Side-chain swaps in a minibinder against a Pseudomonas winged helix-turn-helix protein

The target was a winged helix-turn-helix domain-containing protein from Pseudomonas.

Target sequence: MSIPDFQSVMRPVLEAVRDGVAIPLGALRECIADVFQLTEDERKERLPSGHQTVINNRVGWSRTYLNKAGLLTIPNKGMVQITDRGRHALASGLARICCGLAQAVSRIC

Starting minibinder sequence: SSEEITRLMREIIALLAKDDLSEDEMDRLVDKMEKFAEAVVAAGVKKFSPSQRRLIRRLLPAMERFVKNNQFTDGTFFDKFIKFLKPLLA

The two are predicted to dock like this:
């Protein structure tokens, strides 16, 4: 298994910020690459478009998803910080985090 | 409103056409998709105008390409949004 999908990245993202300290997105990206023990080649691997690395894409979408679900906040541009709801989700012990973004779509059903 | 629904579809299509989104554009895309879904539900739309149907016909394949290019798995918000769109063309 190579680079994780963004849903697999969400719990590690919450774990990286669980102490409540706001950190820069760049630091988060490095932390997640380290957590998954990515090789230099994996860290450099790009999406078919060639514009963004796969790992940065995964961390970026994980950030967006968690923020929309209320598990992270963005206190300043380029920063991330866990919420109380994020801490509760982390305490659940689930290997993958399922977030409330589906709530908007669920209301459609 | 009908005008809001049309505007949101155009904006979403424009974002989906980009090969690379900034974090701000990622946030805006998700927000606009949610607002579009909410506006459709709130309007109680049974039938779209011909121009709106043409936009949905563009939006659906743009979403499918976007999911493929970003290599999203099943069960994501994006996958559910595609499932939301398909009946609108019935």
């Amino acid at each position: 298994m190579s680079i994780p999908d963004f849903q697999s990245v969400m719990r590690p993202v919450l774990e990286a910020v669980r102490d409540g300290v706001a950190i820069p997105l760049g630091a988060l990206r490095e932390c997640i690459a380290d957590v998954f023990q990515l090789t230099e080649d994996e860290r450099k691997e790009r999406l078919p478009s060639g514009h963004q690395t796969v790992i940065n894409n995964r961390v970026g979408w994980s950030r967006t998803y968690l923020n929309k679900a209320g598990l992270l906040t963005i206190p300043n541009k380029g920063m991330v910080q866990i919420t109380d709801r994020g801490r509760h989700a982390l305490a659940s012990g689930l290997a993958r985090i399922c977030c409330g973004l589906a709530q908007a779509v669920s209301r459609i059903c | 409103s009908s005008e809001e629904i049309t505007r949101l579809m155009r904006e979403i299509i424009a974002l989906l056409a980009k090969d690379d989104l900034s974090e701000d554009e990622m946030d805006r895309l998700v927000d606009k998709m949610e607002k579009f879904a909410e506006a459709v539900v709130a309007a109680g739309v049974k039938k779209f105008s011909p121009s709106q149907r043409r936009l949905i016909r563009r939006l659906l394949p743009a979403m499918e390409r976007f999911v493929k290019n970003n290599q999203f798995t099943d069960g994501t918000f994006f996958d559910k949004f595609i499932k939301f769109l398909k009946p609108l063309l019935a």

All structures and binding effects described here were computed, and none was measured.

The first variant carried Asp31→Glu in the binder's second helix, and it was predicted to hold the target about as tightly as the starting design. Asp31 had formed a salt bridge with target Lys68, whereas the longer glutamate found no stable partner. That bridge therefore seemed dispensable, and the swap was not kept.

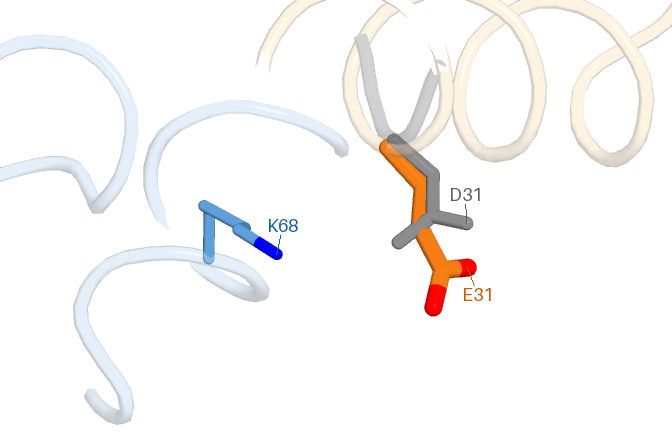
Asp31→Glu beside target Lys68, with the old side chain in gray, the new one in orange and target residues in blue. Throughout, dashed lines are the polar contacts of just the one model drawn; a bond that most other predictions lack is treated as absent in the text.

Phe72→Met, in the loop after the binder's third helix, yielded a variant expected to grip the target just as firmly as the starting design. Methionine lay against target Phe6 and Trp61, as phenylalanine had, suggesting that a flexible hydrophobic chain could stand in for a ring on this aromatic patch. Phe72 stayed.

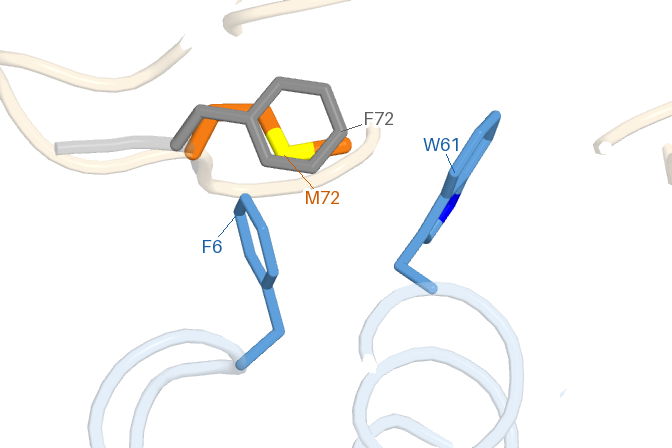
Phe72→Met with target Phe6 and Trp61.

Asp31→Ser made no difference to how well the binder was predicted to bind. Serine replaced the salt bridge to target Lys68 with a hydrogen bond, and the backbone of binder Phe77 gained a hydrogen bond to target Tyr65. Position 31 apparently did not need a negative charge. The starting design remained the best design so far.

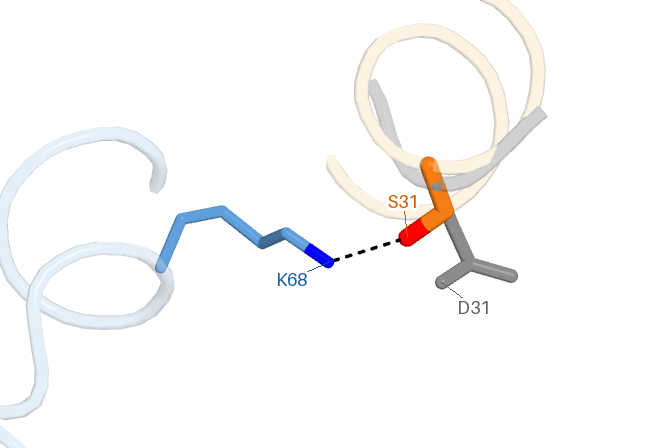
Asp31→Ser with target Lys68.

In the models, the Phe81→Trp variant, altered in the fourth helix, seemed to bind about as strongly as the starting design. Phenylalanine had only grazed target Val105, while the larger indole rested on both Val105 and Leu101 of the target. The extra hydrophobic contact brought no evident benefit, and the swap was left behind.

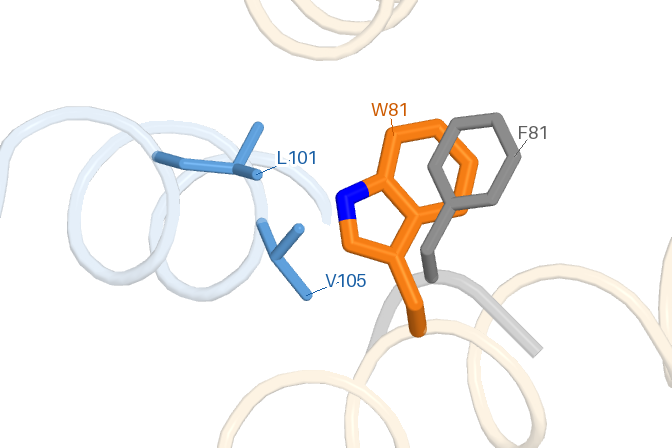
Phe81→Trp with target Leu101 and Val105.

Introduced into the same helix, Lys80→Leu produced no net change in computed binding. The side chain moved from target Val105 to target Ala102. Elsewhere, binder Glu34 gained a hydrogen bond to the backbone of target Gly100 and binder Val41 reached target Ala104 and Arg107, while binder Val30 left target Leu101. The rearrangement was not carried forward.

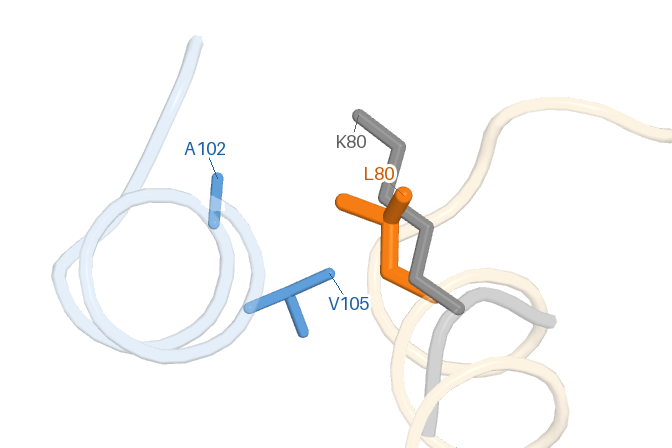
Lys80→Leu with target Ala102 and Val105.

After Phe72→Asp, the binder was predicted to hold the target far more loosely than the starting design. Aspartate gave up the contacts with target Phe6 and Trp61 and merely brushed target Arg58. New contacts elsewhere, with target His51, Tyr65 and Cys99, did not compensate. Since methionine had been tolerated here, the likely problem was putting a short, charged group where the aromatic patch needed hydrophobic cover. The swap was dropped.

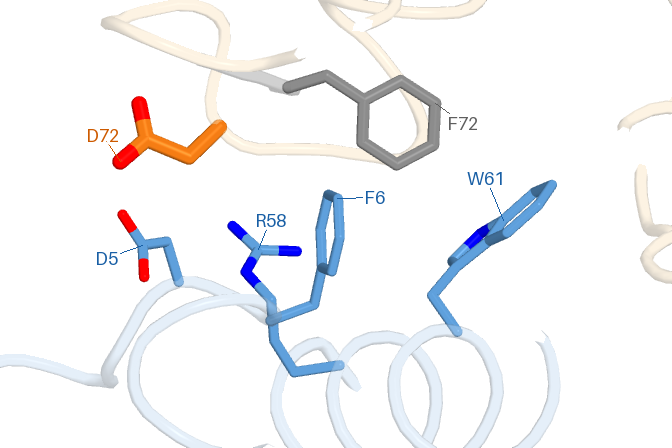
Phe72→Asp with target Asp5, Phe6, Arg58 and Trp61.

Glu38→Leu in the second helix and Phe66→Glu in the third together yielded a binder modelled to grip just as firmly as the starting design. Glu38 had skimmed target Arg107, and leucine settled against target Ile108 instead. Glu66 kept only a trace of phenylalanine's contact with target Trp61, and binder Thr73 came away from target Asp5. A gain may have cancelled a loss, or neither swap may have mattered much. Neither was kept.

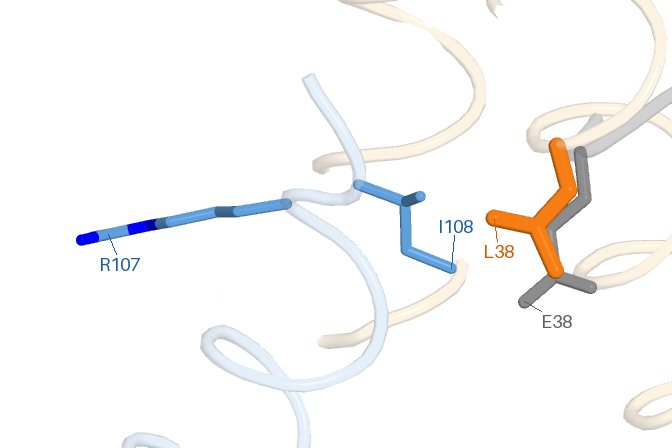
Glu38→Leu with target Arg107 and Ile108.

Phe66→Pro left predicted binding level with that of the starting design. Proline had no lasting contact with the target, and both it and binder Leu21 were now off target Trp61. Meanwhile binder Asp19 met target Leu47 and hydrogen-bonded to target Ser49. Proline tends to disturb helices, so the binder may have settled differently. Together with the glutamate variant, this suggested that the Phe66 ring was not essential, though it stayed in the design.

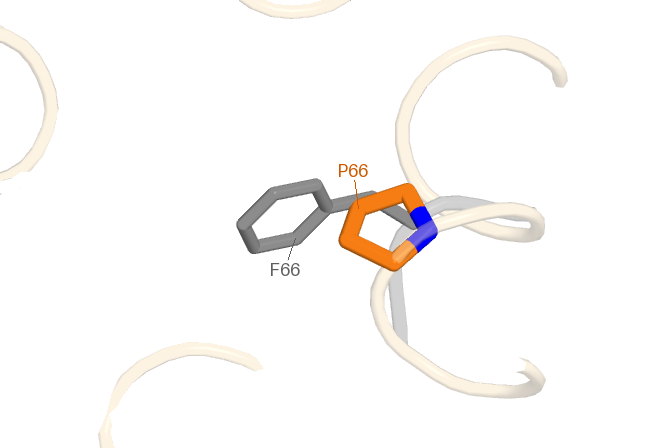
Phe66→Pro, with the old binder laid onto the new pose and no target residue near enough to draw.

The Glu23→Gln variant, changed in the second helix, appeared in the calculations to bind about as strongly as the starting design. Glutamine stayed against target Leu25 and Arg63 but lost the salt bridge to target Arg29. Its neutral amide instead hydrogen-bonded to target Thr64 and the backbone of target Gly60. This looked like an even trade of polar interactions, and Glu23 was retained.

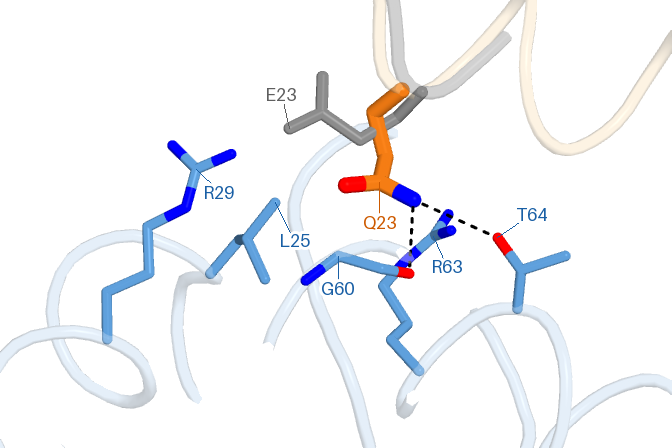
Glu23→Gln with target Leu25, Arg29, Gly60, Arg63 and Thr64.

Introduced into the second helix, Met26→Arg produced a predicted gain in binding over the starting design. Arginine preserved methionine's contacts with target Gly60, Trp61 and Thr64 and added a hydrogen bond to Gln52 in a target loop. Its long aliphatic stem probably did methionine's job while its polar tip reached a new partner. Binder Glu23 also gained a salt bridge to target Arg63 and the binder's Phe77 backbone bonded to target Tyr65, although binder Val41 left target Ile108. This variant became the best design so far, and Arg26 was carried forward.

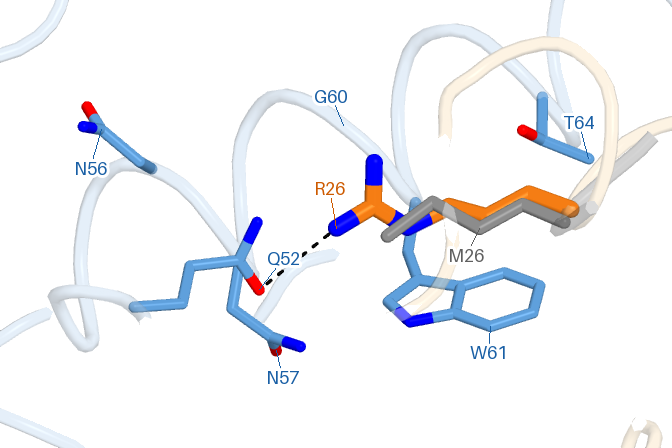
Met26→Arg with target Gln52, Gly60, Trp61 and Thr64.

After Asp19→Tyr in a binder loop and Arg26→His, the binder was expected to hold on more loosely than the best design so far. Position 19 made only glancing contact with target Ser49 before and after. Histidine still lay on target Gly60, Trp61 and Thr64, and even hydrogen-bonded to Trp61, but no longer reached target Gln52. Binder Glu23 lost its bridge to target Arg63, while binder Leu21 and Ala37 parted from target Trp61 and Ile108, respectively. Losing arginine's reach was a plausible cause, but the swaps were not tested separately. Both were dropped.

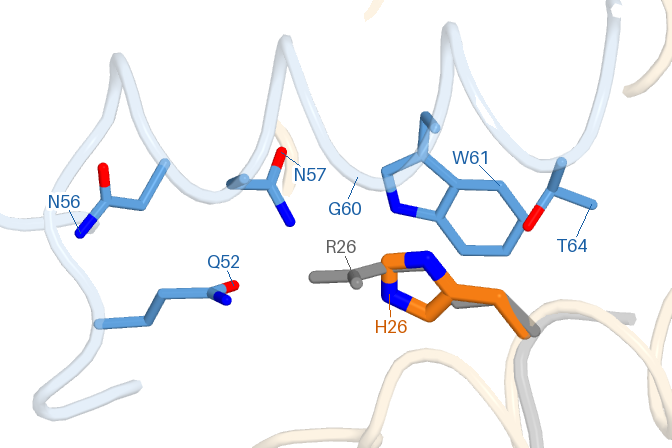
Arg26→His with target Gln52, Gly60, Trp61 and Thr64.

Phe81→Asn with Phe84→Leu, both in the fourth helix, yielded a binder whose computed grip matched that of the best design so far. Phe84 had rested on target Ile108 and Phe81 had grazed it, but neither replacement engaged the target steadily. A hydrogen bond to target Arg58 now came from binder Gln71 rather than the Asn70 backbone, and binder Asp27 lost its bond to target Thr64. The two rings seemed to contribute little, though the swaps were not adopted.

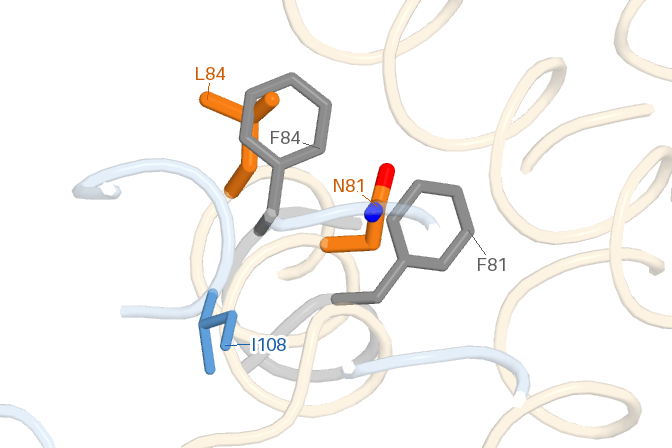
Phe81→Asn and Phe84→Leu with target Ile108.

With Lys80→Arg, the binder was predicted to bind no differently from the best design so far. In that design the lysine lay against target Cys109. Arginine only brushed target Val105, and binder Val41 regained target Ile108. As with leucine earlier, position 80 seemed to change partners without consequence, and lysine stayed.

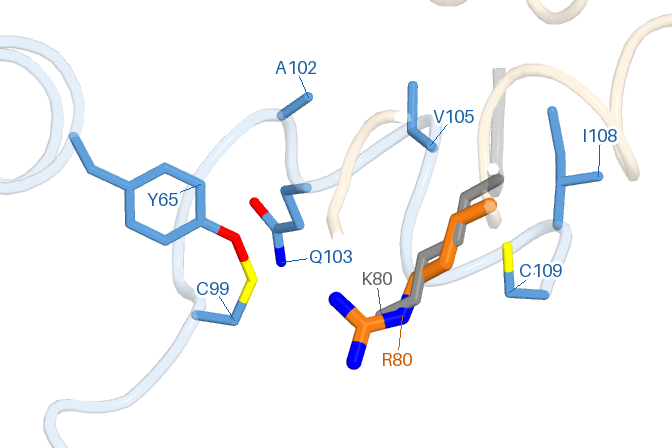
Lys80→Arg with target residues including Val105, Ile108 and Cys109.

The variant combining Asp27→Ser in the second helix with Phe81→Met seemed, by computation, to bind less strongly than the best design so far. Asp27 had made a salt bridge to target Arg63 and a hydrogen bond to target Thr64, whereas serine scarcely reached target Thr64 and Lys68. Met81 stayed at the fringe of the interface. The links from binder Glu23 to target Arg29 and from binder Phe77's backbone to target Tyr65 also disappeared. Other swaps at position 81 had been tolerated, as had losing the Thr64 bond, so the missing Arg63 bridge was a reasonable suspect, although no variant isolated it. The pair was discarded.

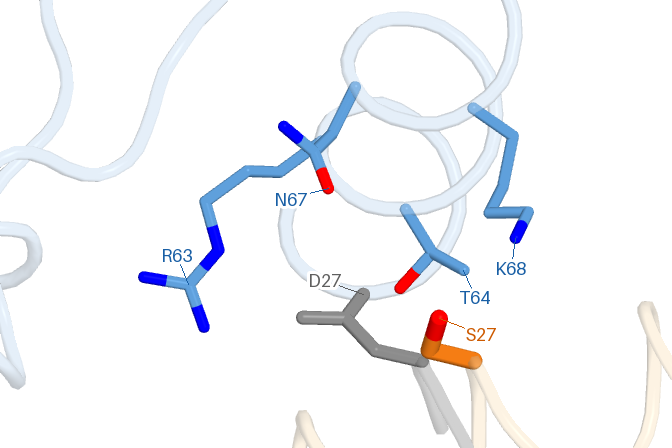
Asp27→Ser with target Arg63, Thr64, Asn67 and Lys68.

Introduced into the best design so far, Val45→Gln in a loop and Phe77→Leu in the fourth helix produced a gain in modelled binding. Position 45 had no persistent target contact in either form. Leu77 kept the backbone hydrogen bond and close contact with target Tyr65 but gave up target Val105. These contacts did not explain the gain, and neither swap could be credited alone. Both were carried forward alongside Arg26.

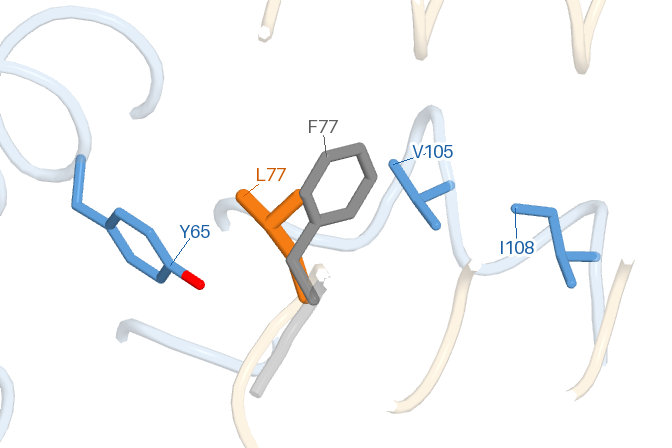
Phe77→Leu with target Tyr65, Val105 and Ile108.

After Val41→Thr in the second helix and Thr73→Tyr in the loop before the fourth, the predicted hold was looser than that of the best design so far. Position 41 made no steady contact either way. Thr73 had both touched target Asp5 and hydrogen-bonded to it, and tyrosine kept the touch without the bond. Its hydroxyl probably sat too far out to serve that carboxylate, though an effect of Thr41 within the binder could not be excluded. Neither swap was kept.

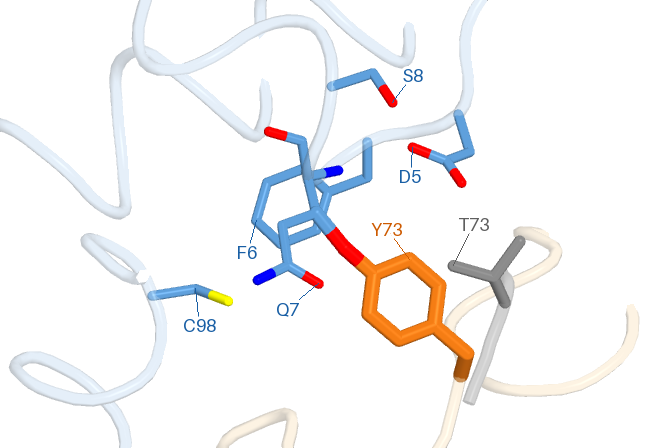
Thr73→Tyr with target Asp5, Phe6, Gln7, Ser8 and Cys98.

Gln71→Phe, in the same loop, yielded a binder expected to grip far less firmly than the best design so far. Glutamine had leaned on target Leu47 while its backbone hydrogen-bonded to target Arg58. Phenylalanine did neither, and binder Thr73 no longer nestled against target Asp5. Because a backbone bond and a neighbour's contact went too, the bulky ring may have changed how the whole loop sat on the target. Gln71 stayed.

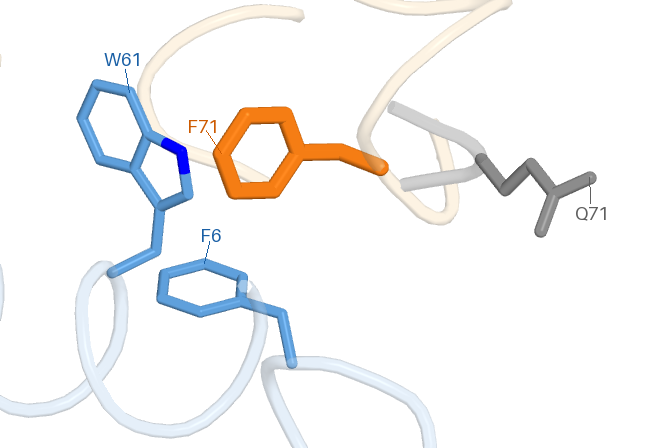
Gln71→Phe with target Phe6 and Trp61, the old binder laid onto the new pose.

Asp31→Gln together with Phe72→Trp made predicted binding worse than for the best design so far. Gln31 lost the salt bridge to target Lys68. Trp72 remained on target Phe6 and Trp61, and added contact with target Arg58 and a hydrogen bond to target Asn57. Losing that bridge had been harmless earlier, so the indole may have been too large despite its extra contacts, but the paired swaps left this uncertain. Both were dropped.

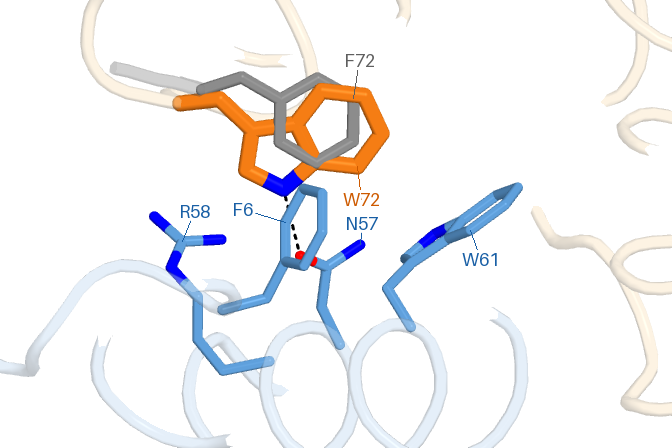
Phe72→Trp with target Phe6, Asn57, Arg58 and Trp61.

The best design overall carried Met26→Arg, Val45→Gln and Phe77→Leu. It was predicted to bind far better than the starting design, and its interface was modelled with confidence.

Final sequence: SSEEITRLMREIIALLAKDDLSEDERDRLVDKMEKFAEAVVAAGQKKFSPSQRRLIRRLLPAMERFVKNNQFTDGTLFDKFIKFLKPLLA

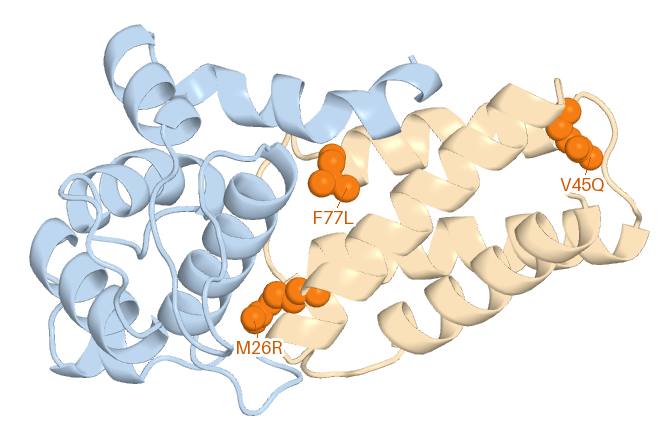
The final complex, with the target in pale blue, the binder in pale orange and the side chains that differ from the start as orange spheres.

Taken together, the predictions favored a binder that covered target Phe6 and Trp61 with hydrophobic side chains and surrounded them with polar contacts. In the binder's loop, that meant phenylalanine or methionine at position 72, glutamine at 71 beside target Leu47 and Arg58, and probably a short hydrogen-bond donor such as threonine at 73 for target Asp5. On the second helix, they favored arginine at 26, long enough to lie across target Trp61 and reach Gln52, and probably an acidic residue at 27 facing target Arg63. Leucine at 77, against target Tyr65, was favored as a pair with glutamine at 45.

Binder positions 23, 31, 38, 66, 80, 81 and 84 each tolerated at least one swap, and extra hydrophobic contact near the target's C-terminal end brought no predicted gain. The models argued most strongly against aspartate at 72 and phenylalanine at 71. More tentatively, because those swaps came in pairs, they also argued against shortening the side chains at 26 and 27 or placing larger aromatics at 72 and 73.